Q: Which surface of the RNA-binding protein from Lachnospiraceae bacterium does this antibody Fv cover?

Target sequence: MKGEFAGSVSGHDKGRIYVIIEEHEDSVMLCDGKHRTLDRLKKKNRKHVQIVKRHIFNEVIIEKLSGGEEVTDEEIKRAIRLYCRERGNDSILKGDRTGSN

Starting antibody: VH: QVQLVQSGAEVKKPGASVKVSCKASGYNLLDDVMNWVRQAPGQGLEWMGWISAFYDIANYAQKVQGRVTMTADTSTSTAYMDLRSLRSDDTAVYYCARLNFYFDEDDDDDVDVWGQGTTVTVSS VL: DIVMTQTPLSLSVTPGQPASISCKSSQSVEDPILGLQLYWYLQKPGQPPQLLIYEASNRYSGVPDRFSGSGSGTDFTLKISRVEAEDVGIYYCMQAVQRPLTFGQGTKVEIK

Modelled complex:
């Protein structure tokens, strides 16, 4: 699905995290906002990525892509960074509101 | 260059509260999470939790759940940790830290930075 | 919680000699995408911790090559090939595969 995170499981970029910008039958078009920017997407075979289920840290990206709004490379970099800080823990979905802002 | 500068030492009585500040420079608080880690005298490091200012959420270690609130003020670039109902075993040095778990050699964002620490002493 | 166990808890080392610190986790610290979420820190006297090794075996920027990390699964080692006076402090391993983040008890390294 557009906006989901994908981890590369093969090739020279193994272990790198991306956001899915386009999804095709056998391939995905990927952006990480730095090595592969929105104007220079990376194509990978679906078999060479592990897709991460929907996550709080990519909700803004998913909403923008589904609504046809523009996403920036900086927004993608932030989403990936925040995801990587708090991976694999369901408790983040149940975290306390802080009132920060 | 990323820096984290914390508020000064505090002396408190049991039952009181303490609010430690962590002023960040060299990056936007919205762009990363802030962790809080403490160290009791002569003891090891204990993670307390973290805050994302962008998502307005925090996650707390179970040991301090219910007594701690972590907040951030993006206008002053300052994160806060408020610990309530203090006990003597809350005596520790409290650190704020940007911890990095995804390193990319081609990226200047590969930062692991700690504040200088804030000593909190809880004594009757 | 993942328990991180360090051995030994204290080392007294002649300058120029090697040192080795073991860290064992109560369960795997491997992330399917990010790899080994195992980190080594040095806390010098009066200072905050500083990162030495990330993802089990990679030296952080500016860390001398006399420091090396290795291991997999639940069993990890930090080696100092030739201990120098500036290496004095407390060494901690830490896992970041799940929350809460947990540290080992620390290994104090000193020069004799």

A: The heavy chain covers a helix bearing Arg78, Arg81, Leu82 and Arg85, plus loops around Lys34, Phe57 and Thr98. The light chain reaches Ile17, Gln50, Glu86 and Arg87. Antibody residues are marked heavy or light and numbered sequentially along each chain; unmarked residues are the target's. All structures and outcomes here are computed, not measured.

Q: What happens with heavy p.Ile57Asp, heavy p.Tyr102Leu and light p.Ile33Ser?

A: The variant is a far poorer predicted binder, with no reliable placement on the target. In the parent sequence, the best design so far, heavy Ile57 touches Ile56 and Ile92, while heavy Tyr102 and light Ile33 meet Ile17. Smaller or charged replacements probably cover these hydrophobic spots badly.

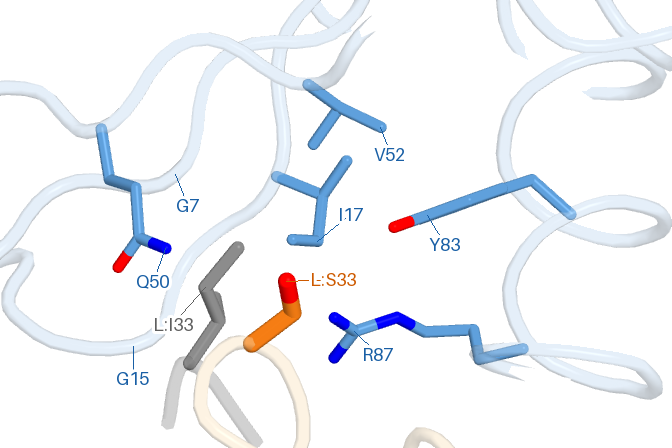
Light p.Ile33Ser, overlaid on the parent's pose near Gly7, Ile17 and Gln50, with the old side chain gray, the new orange and target residues blue. Here and below, any dashes link polar atoms that lie close in one sampled model; a bond that most other predictions lack is treated as absent in the text.

Q: And heavy p.Leu30Gln, p.Trp50His, p.Asp56Leu and p.Tyr102Leu?

A: This is a poorer predicted binder. Heavy His50 hydrogen-bonds to Glu86 but lacks tryptophan's contact with Phe57 and Ile92. Heavy Leu56 cannot keep aspartate's salt bridge to Arg97, and heavy Leu102 retains Cys84 but loses Ile17. Heavy position 30 stays peripheral. Any of the losses could matter.

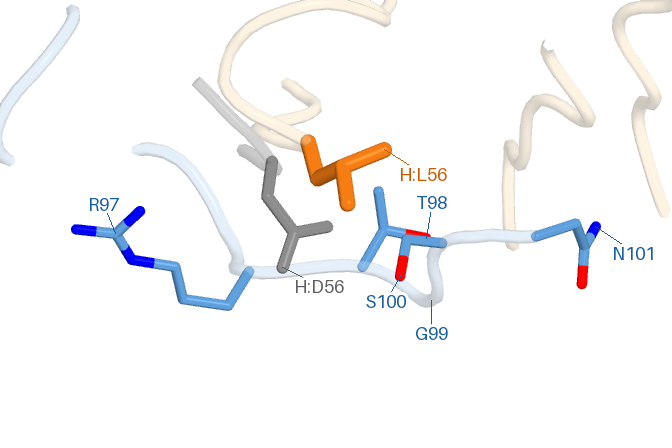
Heavy p.Asp56Leu beside Arg97, Thr98 and Ser100.

Q: What about heavy p.Tyr55Glu, p.Ala58Val and p.Asn100Tyr?

A: They give a far poorer predicted binder, with no dependable pose. Heavy Tyr55 normally rests against Ile56, Phe57 and Leu82, an unlikely home for a carboxylate. The parent's hydrogen bonds from heavy Asn100 to Arg85 and from heavy Ala58's backbone to Asp96 may also suffer.

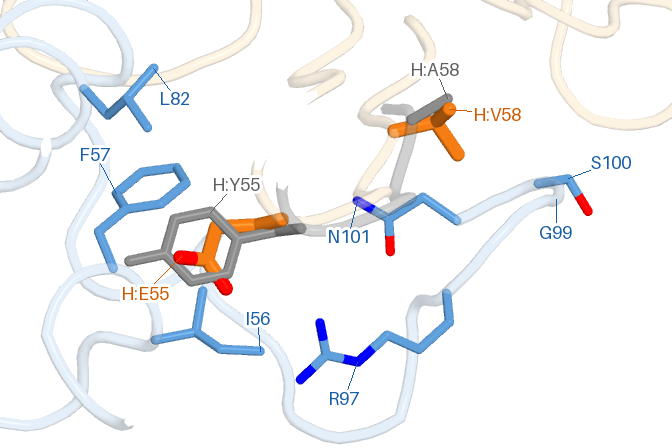
Heavy p.Tyr55Glu and p.Ala58Val near Ile56, Phe57 and Leu82.

Q: How do heavy p.Phe54Leu, p.Leu99Phe, p.Tyr102Gln and p.Asp107Asn fare?

A: The result is a far poorer predicted binder that cannot be confidently positioned. Heavy position 102 loses the ring lying against Ile17 and Cys84, and heavy 107 the charge pairing with Lys34. Heavy Phe54's contact with Leu82 and heavy Leu99's backbone bond to Arg85 could change too, so no single cause stands out.

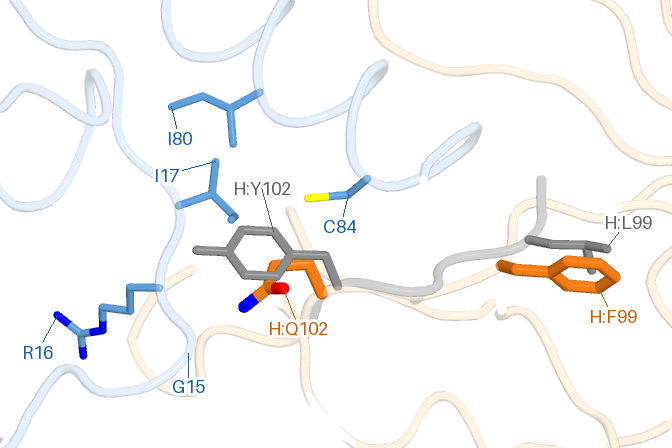
Heavy p.Tyr102Gln and p.Leu99Phe, shown with Ile17, Ile80 and Cys84.

Q: And heavy p.Ala58Ser, p.Arg98Tyr and p.Leu99Pro?

A: This too is a far poorer predicted binder, with an uncertain pose. Removing heavy Arg98 should ease repulsion from Arg81 and Arg85, but heavy Ala58 and Leu99 bond to Asp96 and Arg85 through their backbones. Proline lacks an amide hydrogen and may distort heavy CDR3.

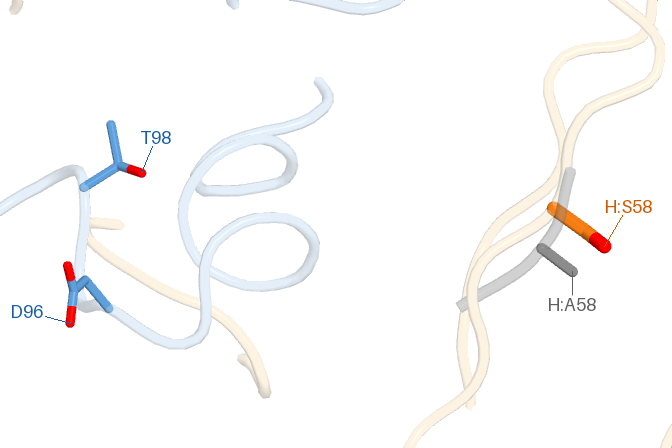
Heavy p.Ala58Ser near Asp96 and Thr98.

Q: What do heavy p.Asp56His and light p.Arg99Leu do?

A: They make a poorer predicted binder. Heavy His56 keeps a backbone bond to Thr98 but loses the Arg97 salt bridge. Light Leu99 gives up arginine's salt bridge to Glu86 and only grazes Asn89. Lost charge pairing is a plausible cause.

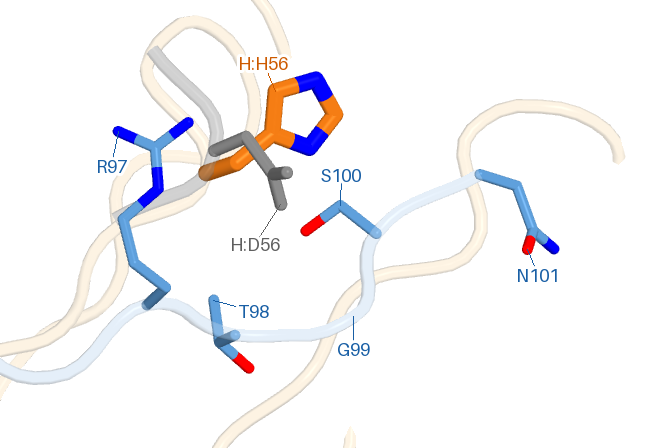
Heavy p.Asp56His beside Arg97, Thr98 and Ser100.

Q: What about heavy p.Asp32Asn, p.Ser52Asp and p.Asn59Ala?

A: A far poorer predicted binder results, without a trustworthy pose. Asparagine cannot keep heavy Asp32's salt bridge to Arg85, and heavy Asp52 puts charge where serine skims hydrophobic Phe57 and Leu82. Heavy Asn59 has little contact to lose.

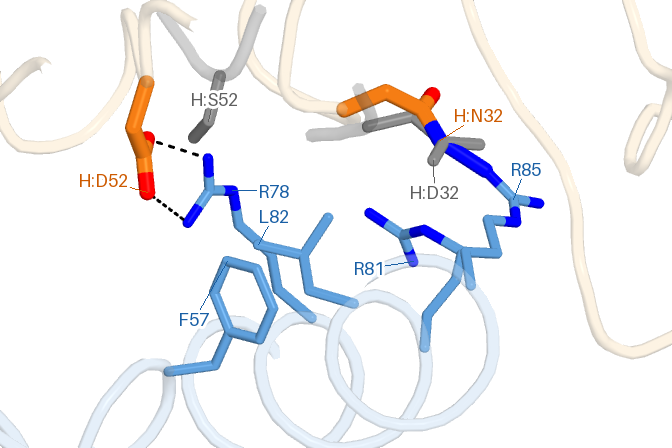
Heavy p.Asp32Asn and p.Ser52Asp among Phe57, Arg81, Leu82 and Arg85.

Q: And heavy p.Phe54Ile with light p.Pro32Phe?

A: The variant is about as good a predicted binder as the parent sequence, which stays. Heavy Ile54 keeps Arg78 but loses Val60 and Leu82. Light Phe32 lies against Val9 and Gln50, where proline only brushes Gln50. Gain and loss may cancel, or both may be small.

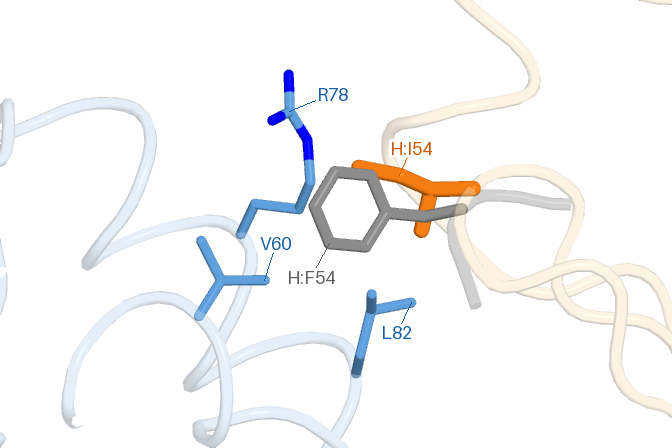
Heavy p.Phe54Ile near Val60, Arg78 and Leu82.

Q: How about heavy p.Leu30Gly, p.Tyr102Phe and p.Asp107Tyr with light p.Arg99Lys?

A: That is a far poorer predicted binder, and its placement is unresolved. Heavy Phe102 lacks the hydroxyl that probably bonds to Ile17's backbone, and heavy Tyr107 cannot form the Lys34 salt bridge. Light Lys99 keeps a charge suited to Glu86, while glycine at peripheral heavy position 30 may loosen its loop. Their effects cannot be separated.

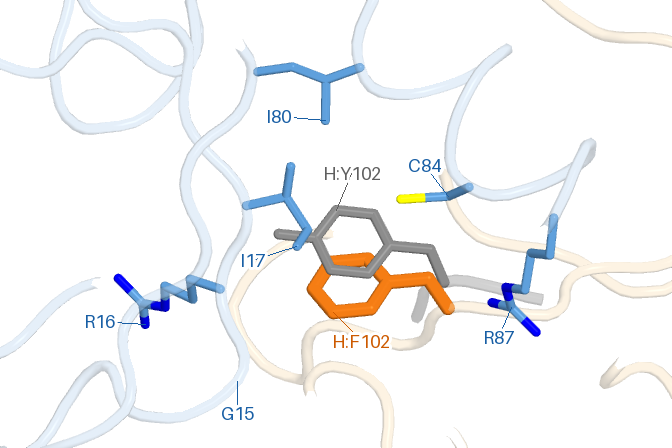
Heavy p.Tyr102Phe near Arg16, Ile17 and Cys84.

Q: What happens with light p.Pro32Phe and p.Gly35Arg?

A: The pair yields a better predicted binder and becomes the parent sequence. Light Phe32 spreads over Ile17, Gln50, Val52 and Tyr83, much more surface than proline reaches. Light Arg35 hydrogen-bonds to Gly15's backbone, where glycine has no lasting contact, and light Leu34 now touches Val9 and Lys14. Fuller coverage by light CDR1 probably helps, though neither substitution appears alone.

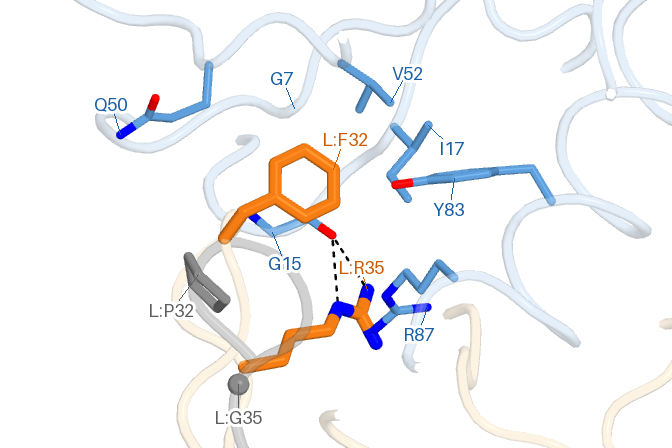
Light p.Pro32Phe and p.Gly35Arg with Gly15, Ile17, Gln50, Val52 and Tyr83.

Q: And heavy p.Leu30Arg and p.Val33Leu with light p.Val29Leu and p.Leu34Phe?

A: This is a better predicted binder, and all are carried forward. Heavy Leu33 reaches Leu82 and Glu86 as well as valine's partner Arg85, suggesting that the longer side chain fills spare room. Light Phe34 keeps Val9 and Lys14, heavy Arg30 only skims Arg78, and light position 29 stays clear of the target.

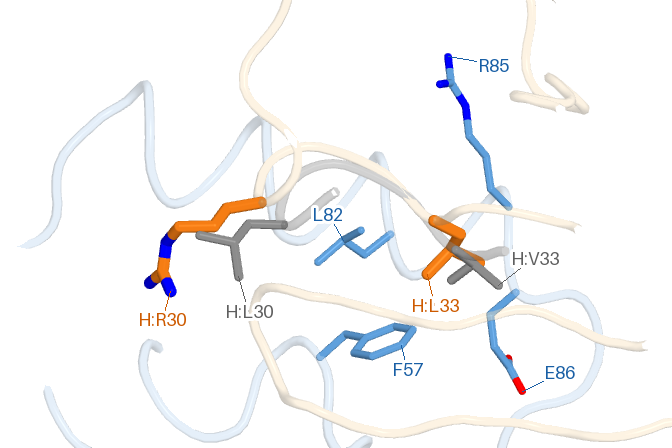
Heavy p.Val33Leu and p.Leu30Arg, shown with Phe57, Leu82, Arg85 and Glu86.

Q: What about heavy p.Phe54Ile and p.Leu99Phe with light p.Val97Leu?

A: Together they give a better predicted binder, the new parent sequence. Heavy Phe99 makes a backbone bond to Arg85, which leucine only grazes in the preceding parent. Heavy position 54 touches Arg78 either way, and light 97 remains marginal at Arg87. The contacts explain little, and both heavy substitutions appear earlier without a gain, so context seems to matter.

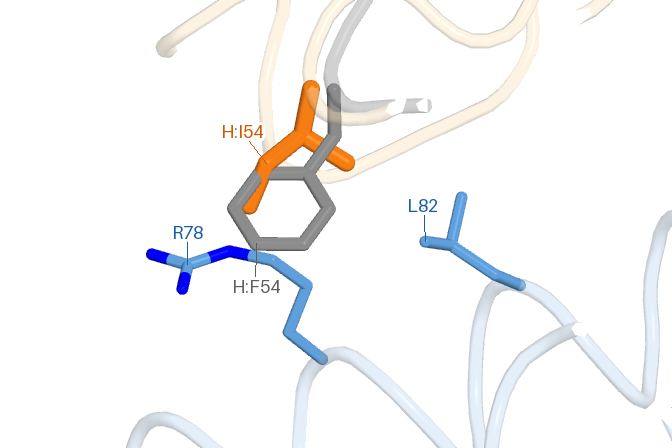
Heavy p.Phe54Ile beside Arg78 and Leu82.

Q: And heavy p.Asp110Gly with light p.Ile33Pro?

A: The variant is a far poorer predicted binder. Heavy Asp110 forms a salt bridge with Arg85 in this parent, and glycine offers nothing in its place. Light Pro33 keeps Gly15 and Ile17 but loses isoleucine's reach to Gly7 and Val9. Either loss could be responsible.

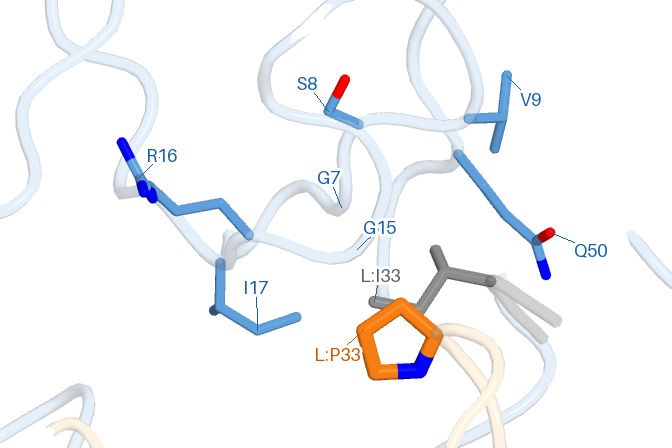
Light p.Ile33Pro near Gly7, Val9, Gly15 and Ile17.

Q: How do heavy p.Asp32Met, p.Asp104Arg and p.Asp110Asn fare with light p.Leu101Arg?

A: They make a far poorer predicted binder. Heavy Met32 and Asn110 both forfeit salt bridges to Arg85. Heavy Arg104 trades its pairing with Lys34 for the target's Asp32, but sits near like-charged Arg16. Light Arg101 swaps contact with Arg87 for a bond to Glu86's backbone. Stripping acids from this basic surface probably outweighs the new bonds.

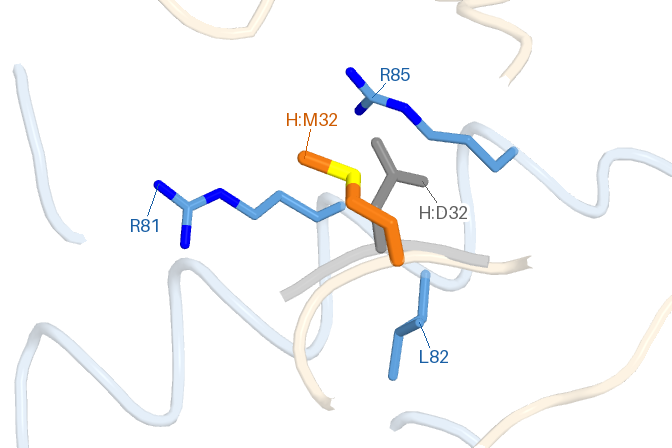
Heavy p.Asp32Met beside Arg81, Leu82 and Arg85.

Q: And heavy p.Arg30Leu, p.Leu33Val and p.Phe99Leu with light p.Glu30Leu?

A: This is a poorer predicted binder. The heavy substitutions restore starting residues. Heavy Val33 keeps Arg85 but loses Phe57, Leu82 and Glu86, apparently outweighing any relief from removing heavy Arg30's charge near Arg78. Heavy Leu99 keeps the backbone bond to Arg85, and light position 30 makes no stable contact either way. That supports leucine at heavy 33 without isolating it.

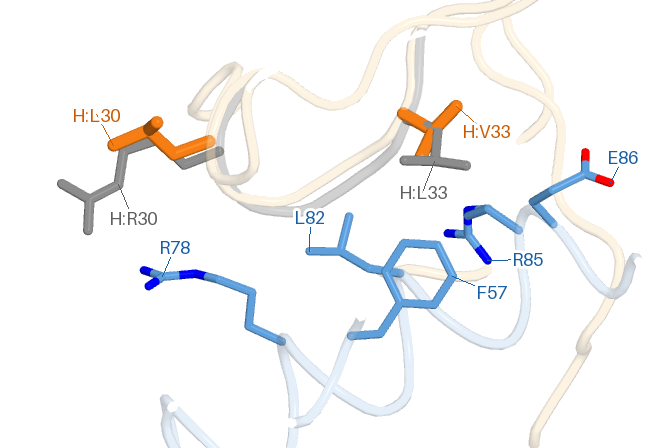
Heavy p.Leu33Val and p.Arg30Leu with Phe57, Arg78, Leu82 and Arg85.

Q: Which design is best overall?

A: The parent sequence from trial 12 is a far better predicted binder than the start, with a confidently modelled interface. It carries heavy p.Leu30Arg, p.Val33Leu, p.Phe54Ile and p.Leu99Phe, and light p.Val29Leu, p.Pro32Phe, p.Leu34Phe, p.Gly35Arg and p.Val97Leu.

Its sequence: VH: QVQLVQSGAEVKKPGASVKVSCKASGYNLRDDLMNWVRQAPGQGLEWMGWISAIYDIANYAQKVQGRVTMTADTSTSTAYMDLRSLRSDDTAVYYCARFNFYFDEDDDDDVDVWGQGTTVTVSS VL: DIVMTQTPLSLSVTPGQPASISCKSSQSLEDFIFRLQLYWYLQKPGQPPQLLIYEASNRYSGVPDRFSGSGSGTDFTLKISRVEAEDVGIYYCMQALQRPLTFGQGTKVEIK

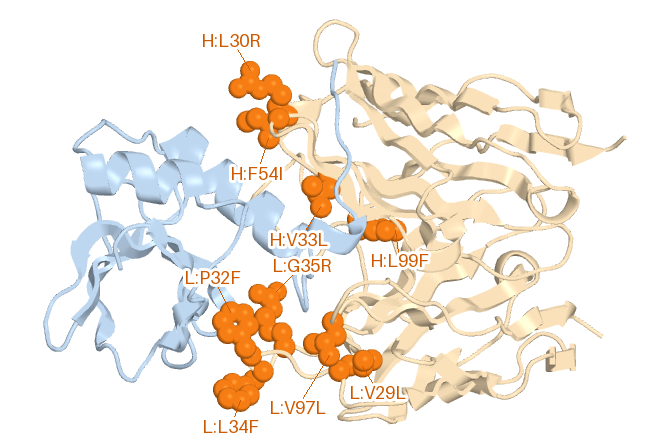
The whole final complex, with the target pale blue, the binder pale orange and side chains differing from the start as orange spheres.

Q: So what does this target want from a binder?

A: The predictions favor acids facing its basic residues: heavy Asp32 and Asp110 at Arg85, and heavy Asp104 and Asp107 at Lys34. Light Arg99 supplies the opposite charge for Glu86.

They also favor well-filled hydrophobic patches. Heavy Leu33, Trp50 and Tyr55 cover the area around Phe57 and Leu82, and heavy Tyr102 lies against Ile17 and Cys84. Light Phe32, Ile33 and Phe34 cover the surface around Val9 and Ile17, with light Arg35 reaching Gly15's backbone.

They disfavor neutralizing those acids, putting charge beside Phe57, replacing heavy Tyr102, shortening light Ile33 or placing proline at heavy 99. Variants replacing heavy Asp56 also fare worse, although its contacts are absent from the final model. Since every trial combines substitutions, each single-position preference remains an inference.